Fitting a minibinder to L-rhamnose mutarotase

The site considered here, on L-rhamnose mutarotase from Bacteroides thetaiotaomicron, places aromatic rings among acidic and basic side chains. Covering the rings can release water favorably, but stripping water from the neighboring charges costs energy unless they find new partners. A 76-residue helical minibinder has to balance the two. All structures and binding effects described here are computed, not measured.

Target sequence: MKREAFKMYLKPGYEAEYEKRHAAIWPELKALLSKNGVSDYSIYWDKETNILFAFQKTEGEGGSQDLGNTEIVQKWWDYMADIMEVNPDNSPVSIPLPEVFHMD

Starting binder: SSNMSVRELVEELVRMIKSGDGDWKRERALLQELKERNPELADAVQKLDAAEYGEDEERFEEALARIRELLREEDQ

Initially, the binder's second helix presents W24, E27 and R28 to the target, and its third presents Q46, K47, D49, A50 and Y53. Each trial mutates the best design so far, called the parent, and is compared with it.

Trial 1 introduces D49N and G54L into the third helix, and predicted binding is greatly weakened. D49 forms a salt bridge with target K75, which neutral asparagine cannot keep, while leucine adds bulk where G54 only grazes target W26. The variant has no reliable pose, so either mutation could be responsible. Neither is kept.

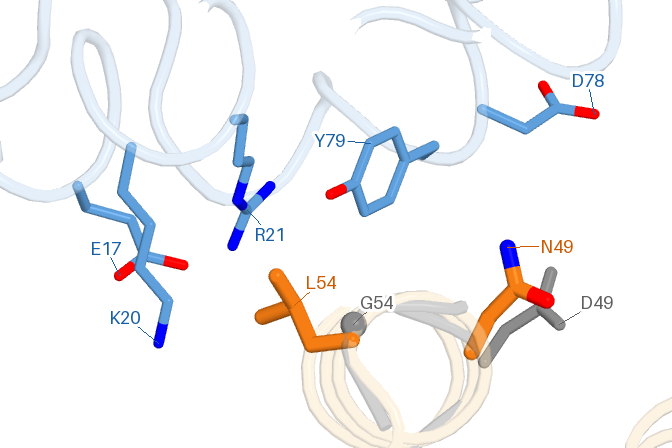
G54L and D49N with target E17, K20, R21, D78 and Y79, the old binder overlaid on the new pose, with old side chains gray, new ones orange and target residues blue. Here and below, any dashes link polar atoms that lie close in one sampled model; the text counts only contacts that most of the models share.

Trial 2 combines Q46F, D49Q and Y53D, a large step backward in predicted binding. In the parent, Q46 rests against target D78 and Y79, while Y53 lies against target W26, I72 and K75 and hydrogen-bonds to E71 and K75. No dependable pose emerges. Losing the tyrosine ring and the charge of D49 plausibly hurts, but the effects cannot be separated.

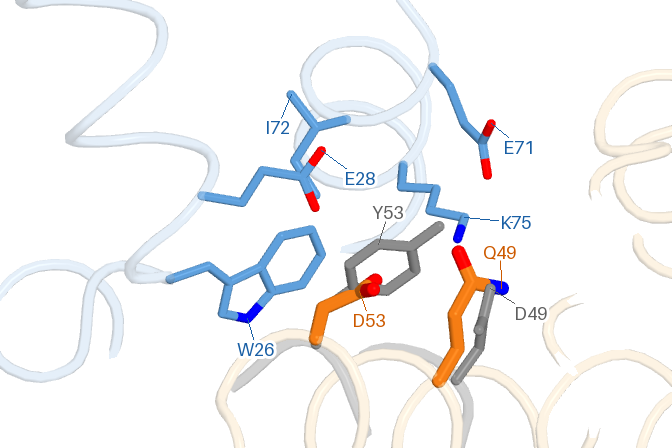
Y53D and D49Q with target W26, E28, E71, I72 and K75.

In trial 3, E27M is predicted to make the binder stick less tightly. E27 reaches from the second helix to form a salt bridge with target K75, which methionine only brushes. Binder R59, on the fourth helix, gains a salt bridge with target E17, but this apparently does not repay the lost charge pair.

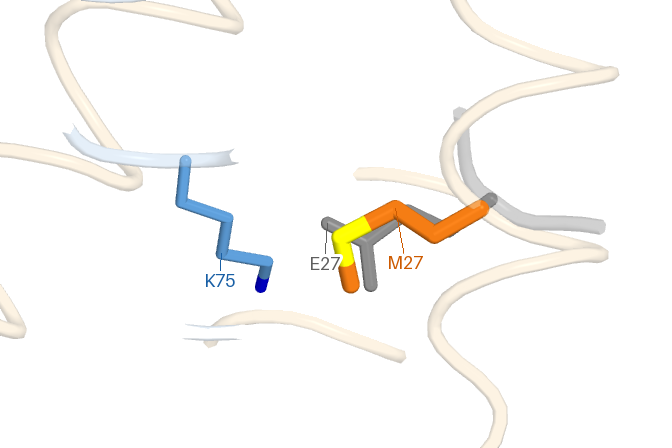
E27M with target K75.

If you make A50M, as in trial 4, predicted binding goes down. A50 nestles against target W26 and Y79, with a backbone hydrogen bond to W26. Methionine touches both rings but loses that bond, and binder Q46 parts from target Y79. The likely lesson is that there is little room for a longer side chain.

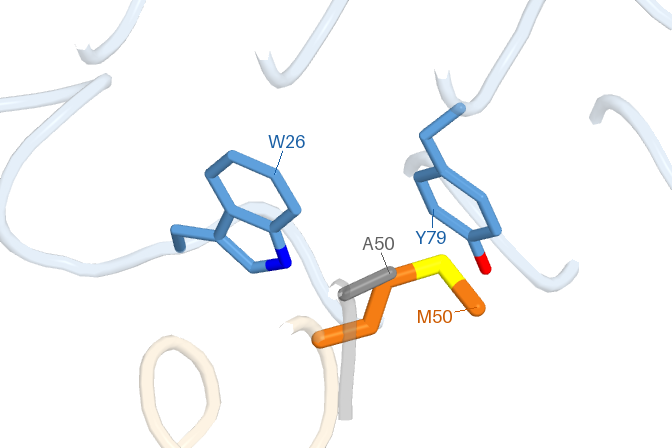
A50M with target W26 and Y79.

Trial 5 puts R28F on the binder: computed binding is far below the parent's. R28 leans on target Q74, forms a salt bridge with D78 and hydrogen-bonds to the backbone of D89 in a target loop. Phenylalanine can supply neither polar interaction, which may explain why the variant finds no convincing placement.

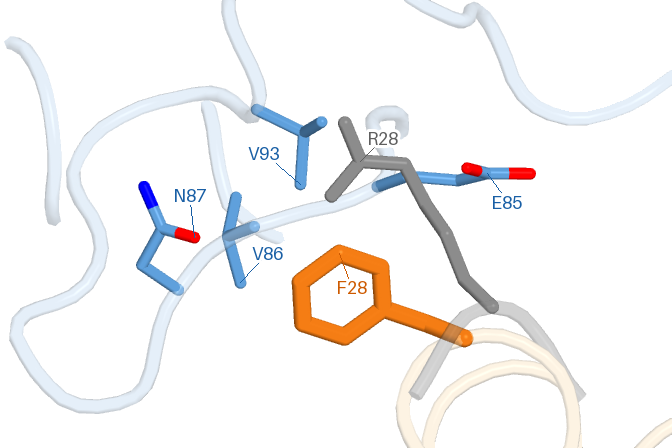
R28F with target E85, V86, N87 and V93, the old binder overlaid on the new pose.

For the V6I and E55G variant of trial 6, we'd expect binding on par with the parent's. Position 6, in the first helix, has no lasting target contact either way, and glycine removes only a glancing touch between loop residue E55 and target P27. Binder A50 loses its packing and hydrogen bond with target W26 at no evident cost, so that bond alone may not explain trial 4. The parent stays.

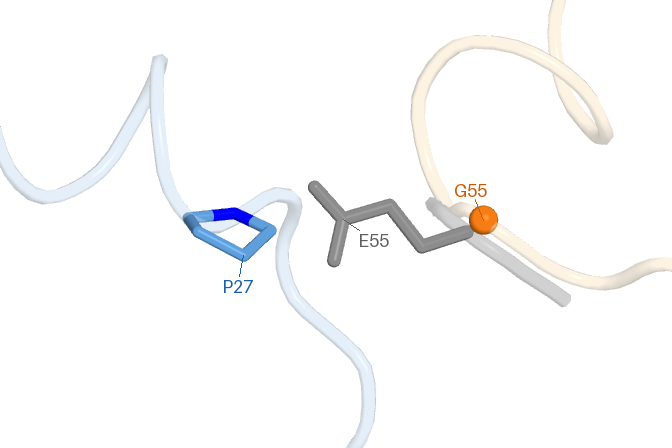
E55G with target P27.

When E27W and Q46M are introduced in trial 7, predicted binding is weakened. Tryptophan lies against target K75 but cannot pair with its charge, and methionine keeps contact with target D78 while losing Y79. Binder R28 also loses its salt bridge with target D78. The missing charge pairs are a plausible cause, though neither mutation is isolated.

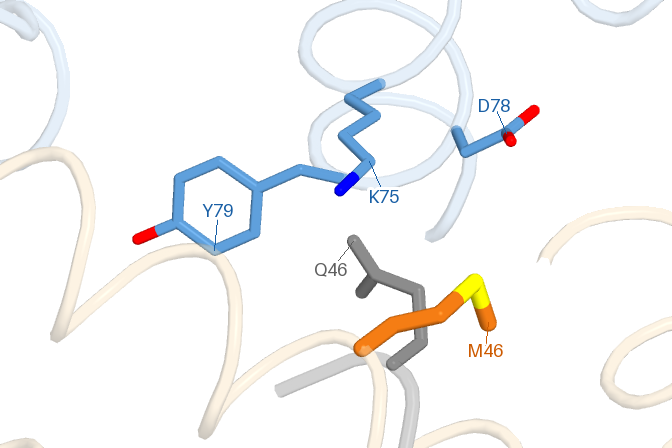
Q46M with target K75, D78 and Y79.

In terms of predicted binding, K47T in trial 8 is a step backward. K47 forms a salt bridge with target D82 but also sits near the positive target R21. Threonine gives up both attraction and repulsion. Binder W24 also slips off target T70, and binder Q46 off target Y79, so the cost need not come from the salt bridge alone.

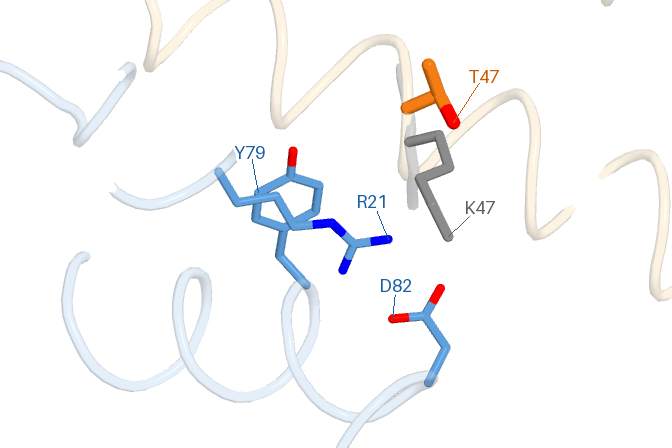
K47T with target R21, Y79 and D82.

In trial 9, W24K and D43N are predicted to make the binder stick far less tightly. W24 spreads its ring over target T70, E71 and Q74, while D43 sits near the like charge of target D82. No trustworthy pose results. Neutralizing D43 should ease repulsion, so replacing the broad ring with a slender, charged lysine is the likelier cause.

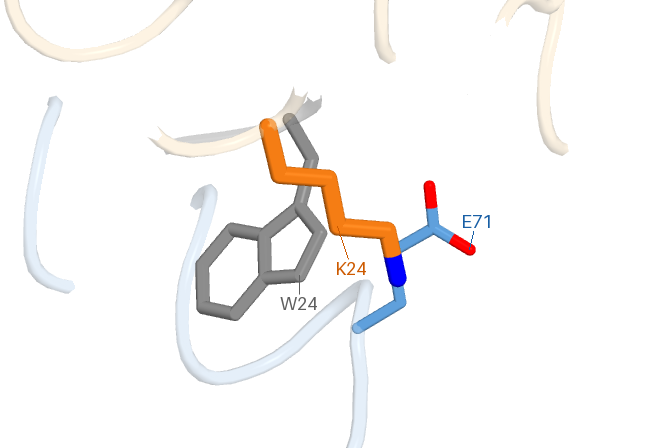
W24K with target E71, the old binder overlaid on the new pose.

If you make D21N, D49K and R68E, as in trial 10, modelled binding goes down. Loop position 21 and fourth-helix position 68 hold no stable target contact before or after. Reversing the charge at 49 switches its salt bridge from target K75 to D78, the binder shifts, and its E27 also loses K75. The new charge pair seems a poor trade for the original arrangement.

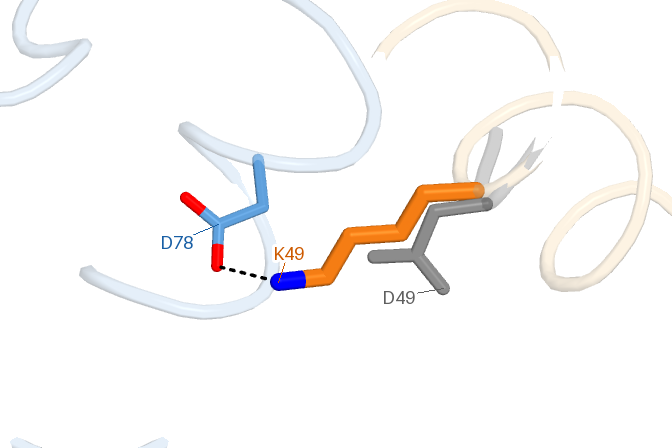
D49K with target D78, the old binder overlaid on the new pose.

Trial 11 puts R28N and D49Y on the binder: predicted binding falls sharply. Both mutations remove a charge, so the salt bridges to target D78 and K75 can no longer form. The pose is too uncertain to assign new contacts, but the result agrees with the earlier loss of R28.

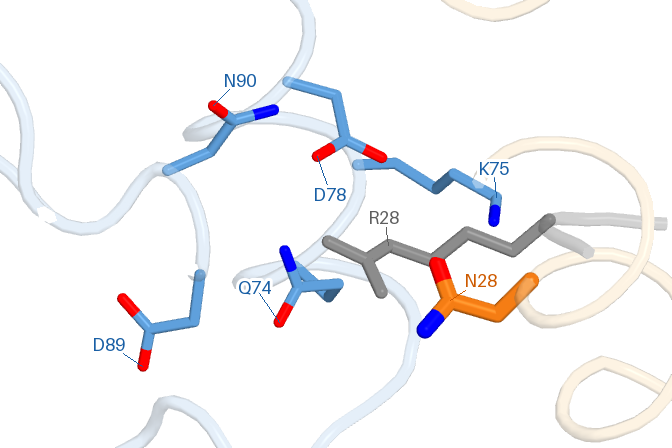
R28N with target Q74, K75, D78, D89 and N90.

For the E27Y and A50M variant of trial 12, we'd expect much weaker binding than the parent's. Tyrosine removes an acidic partner of target K75, and methionine again adds bulk beside target W26 and Y79. No reliable pose is found, but the penalties suggested by trials 3 and 4 may be compounding.

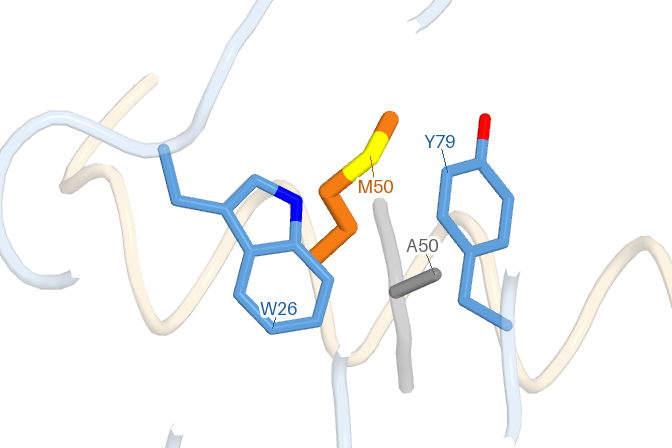
A50M with target W26 and Y79.

When Q46L is introduced in trial 13, predicted binding is improved. Leucine rests against target D78 and Y79, just as glutamine does. A compact nonpolar side chain may cover this patch without the cost of dehydrating an amide. Binder R59 also gains a salt bridge with target E17 and contact with K20, though it approaches the positive R21. This variant becomes the parent.

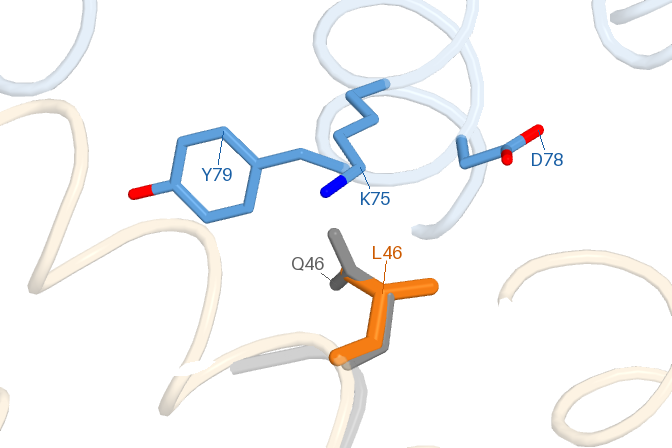
Q46L with target K75, D78 and Y79.

Trial 14 combines L31I, D43E and D49N, a step backward from this parent in predicted binding. Second-helix position 31 gains only faint contact with target D78 and N90, and E43 no longer sits near target D82. N49 loses the salt bridge to target K75 and merely skims D78 and Y79. The binder shifts, separating its E27 from target K75 and its L46 from target D78 and Y79. D49N is the natural suspect, although it is not tested alone.

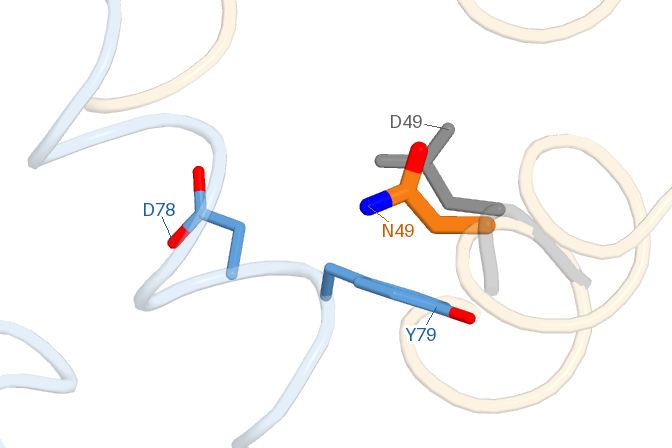
D49N with target D78 and Y79, the old binder overlaid on the new pose.

In trial 15, V14I, Q32L and K47V are predicted to make the binder stick slightly more tightly. Positions 14 and 32, in the first and second helices, have no persistent target contact. Valine at 47 drops both the salt bridge with target D82 and the repulsion from R21. Binder R28 picks up the hydrogen bond to the target D89 backbone seen at the start, while L46 loses target Y79 and R59 loses target E17. Since K47T sheds the same charge interactions and fares worse, charge removal alone cannot explain the gain. All three mutations are carried forward.

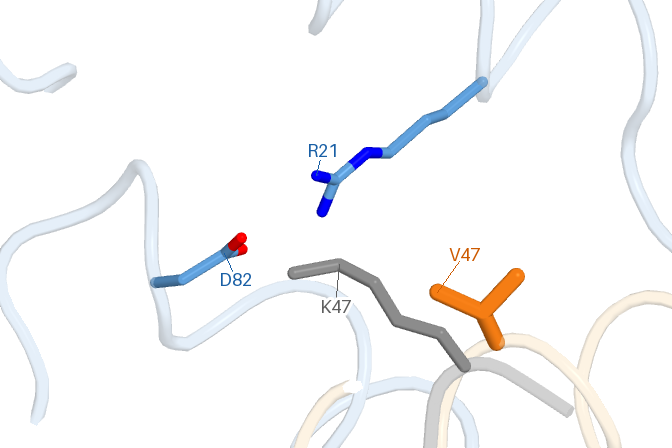
K47V with target R21 and D82.

If you make V6N and E52G, as in trial 16, predicted binding goes up slightly. Neither position 6 nor third-helix position 52 engages the target steadily before or after, so the contacts do not explain the result. Both mutations are kept.

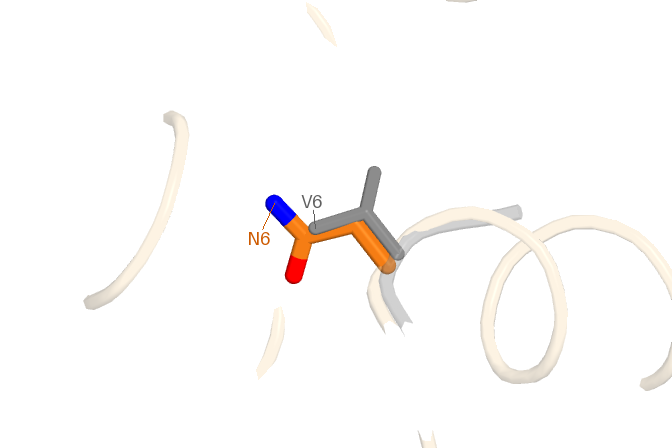
V6N, with no target residue near enough to draw.

The best design overall carries V6N, V14I, Q32L, Q46L, K47V and E52G. It is predicted to bind far better than the starting design, with moderate confidence in its modelled interface.

Final binder: SSNMSNRELVEELIRMIKSGDGDWKRERALLLELKERNPELADAVLVLDAAGYGEDEERFEEALARIRELLREEDQ

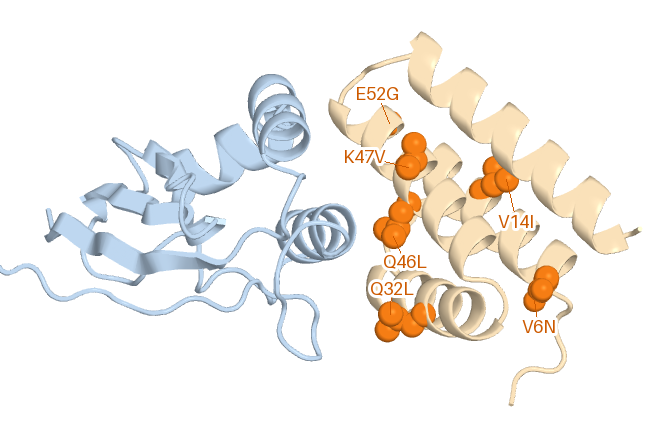
The final complex, with the target pale blue, the binder pale orange and side chains that differ from the start as orange spheres.

The predictions favor a binder that matches the charges on the target helix bearing K75 and D78. That means acidic side chains at binder positions 27 and 49 for target K75, and arginine at 28 for target D78 and the D89 backbone. Around these they favor broad aromatics, with W24 over target T70, E71 and Q74, and Y53 against target W26, I72 and K75. Binder position 50 does better with small alanine than with methionine, and leucine at 46 gives the only gain traceable to a single mutation. The evidence for positions 24, 49 and 53 is less direct, because they change only in combination.

The changes to avoid, on these predictions, are removing or reversing the charges at 27, 28 and 49, replacing the aromatics with charged residues, and crowding position 50. Added hydrophobicity appears to help where a side chain already makes simple packing contacts and has room, and to hurt where it displaces a salt bridge to target K75 or D78.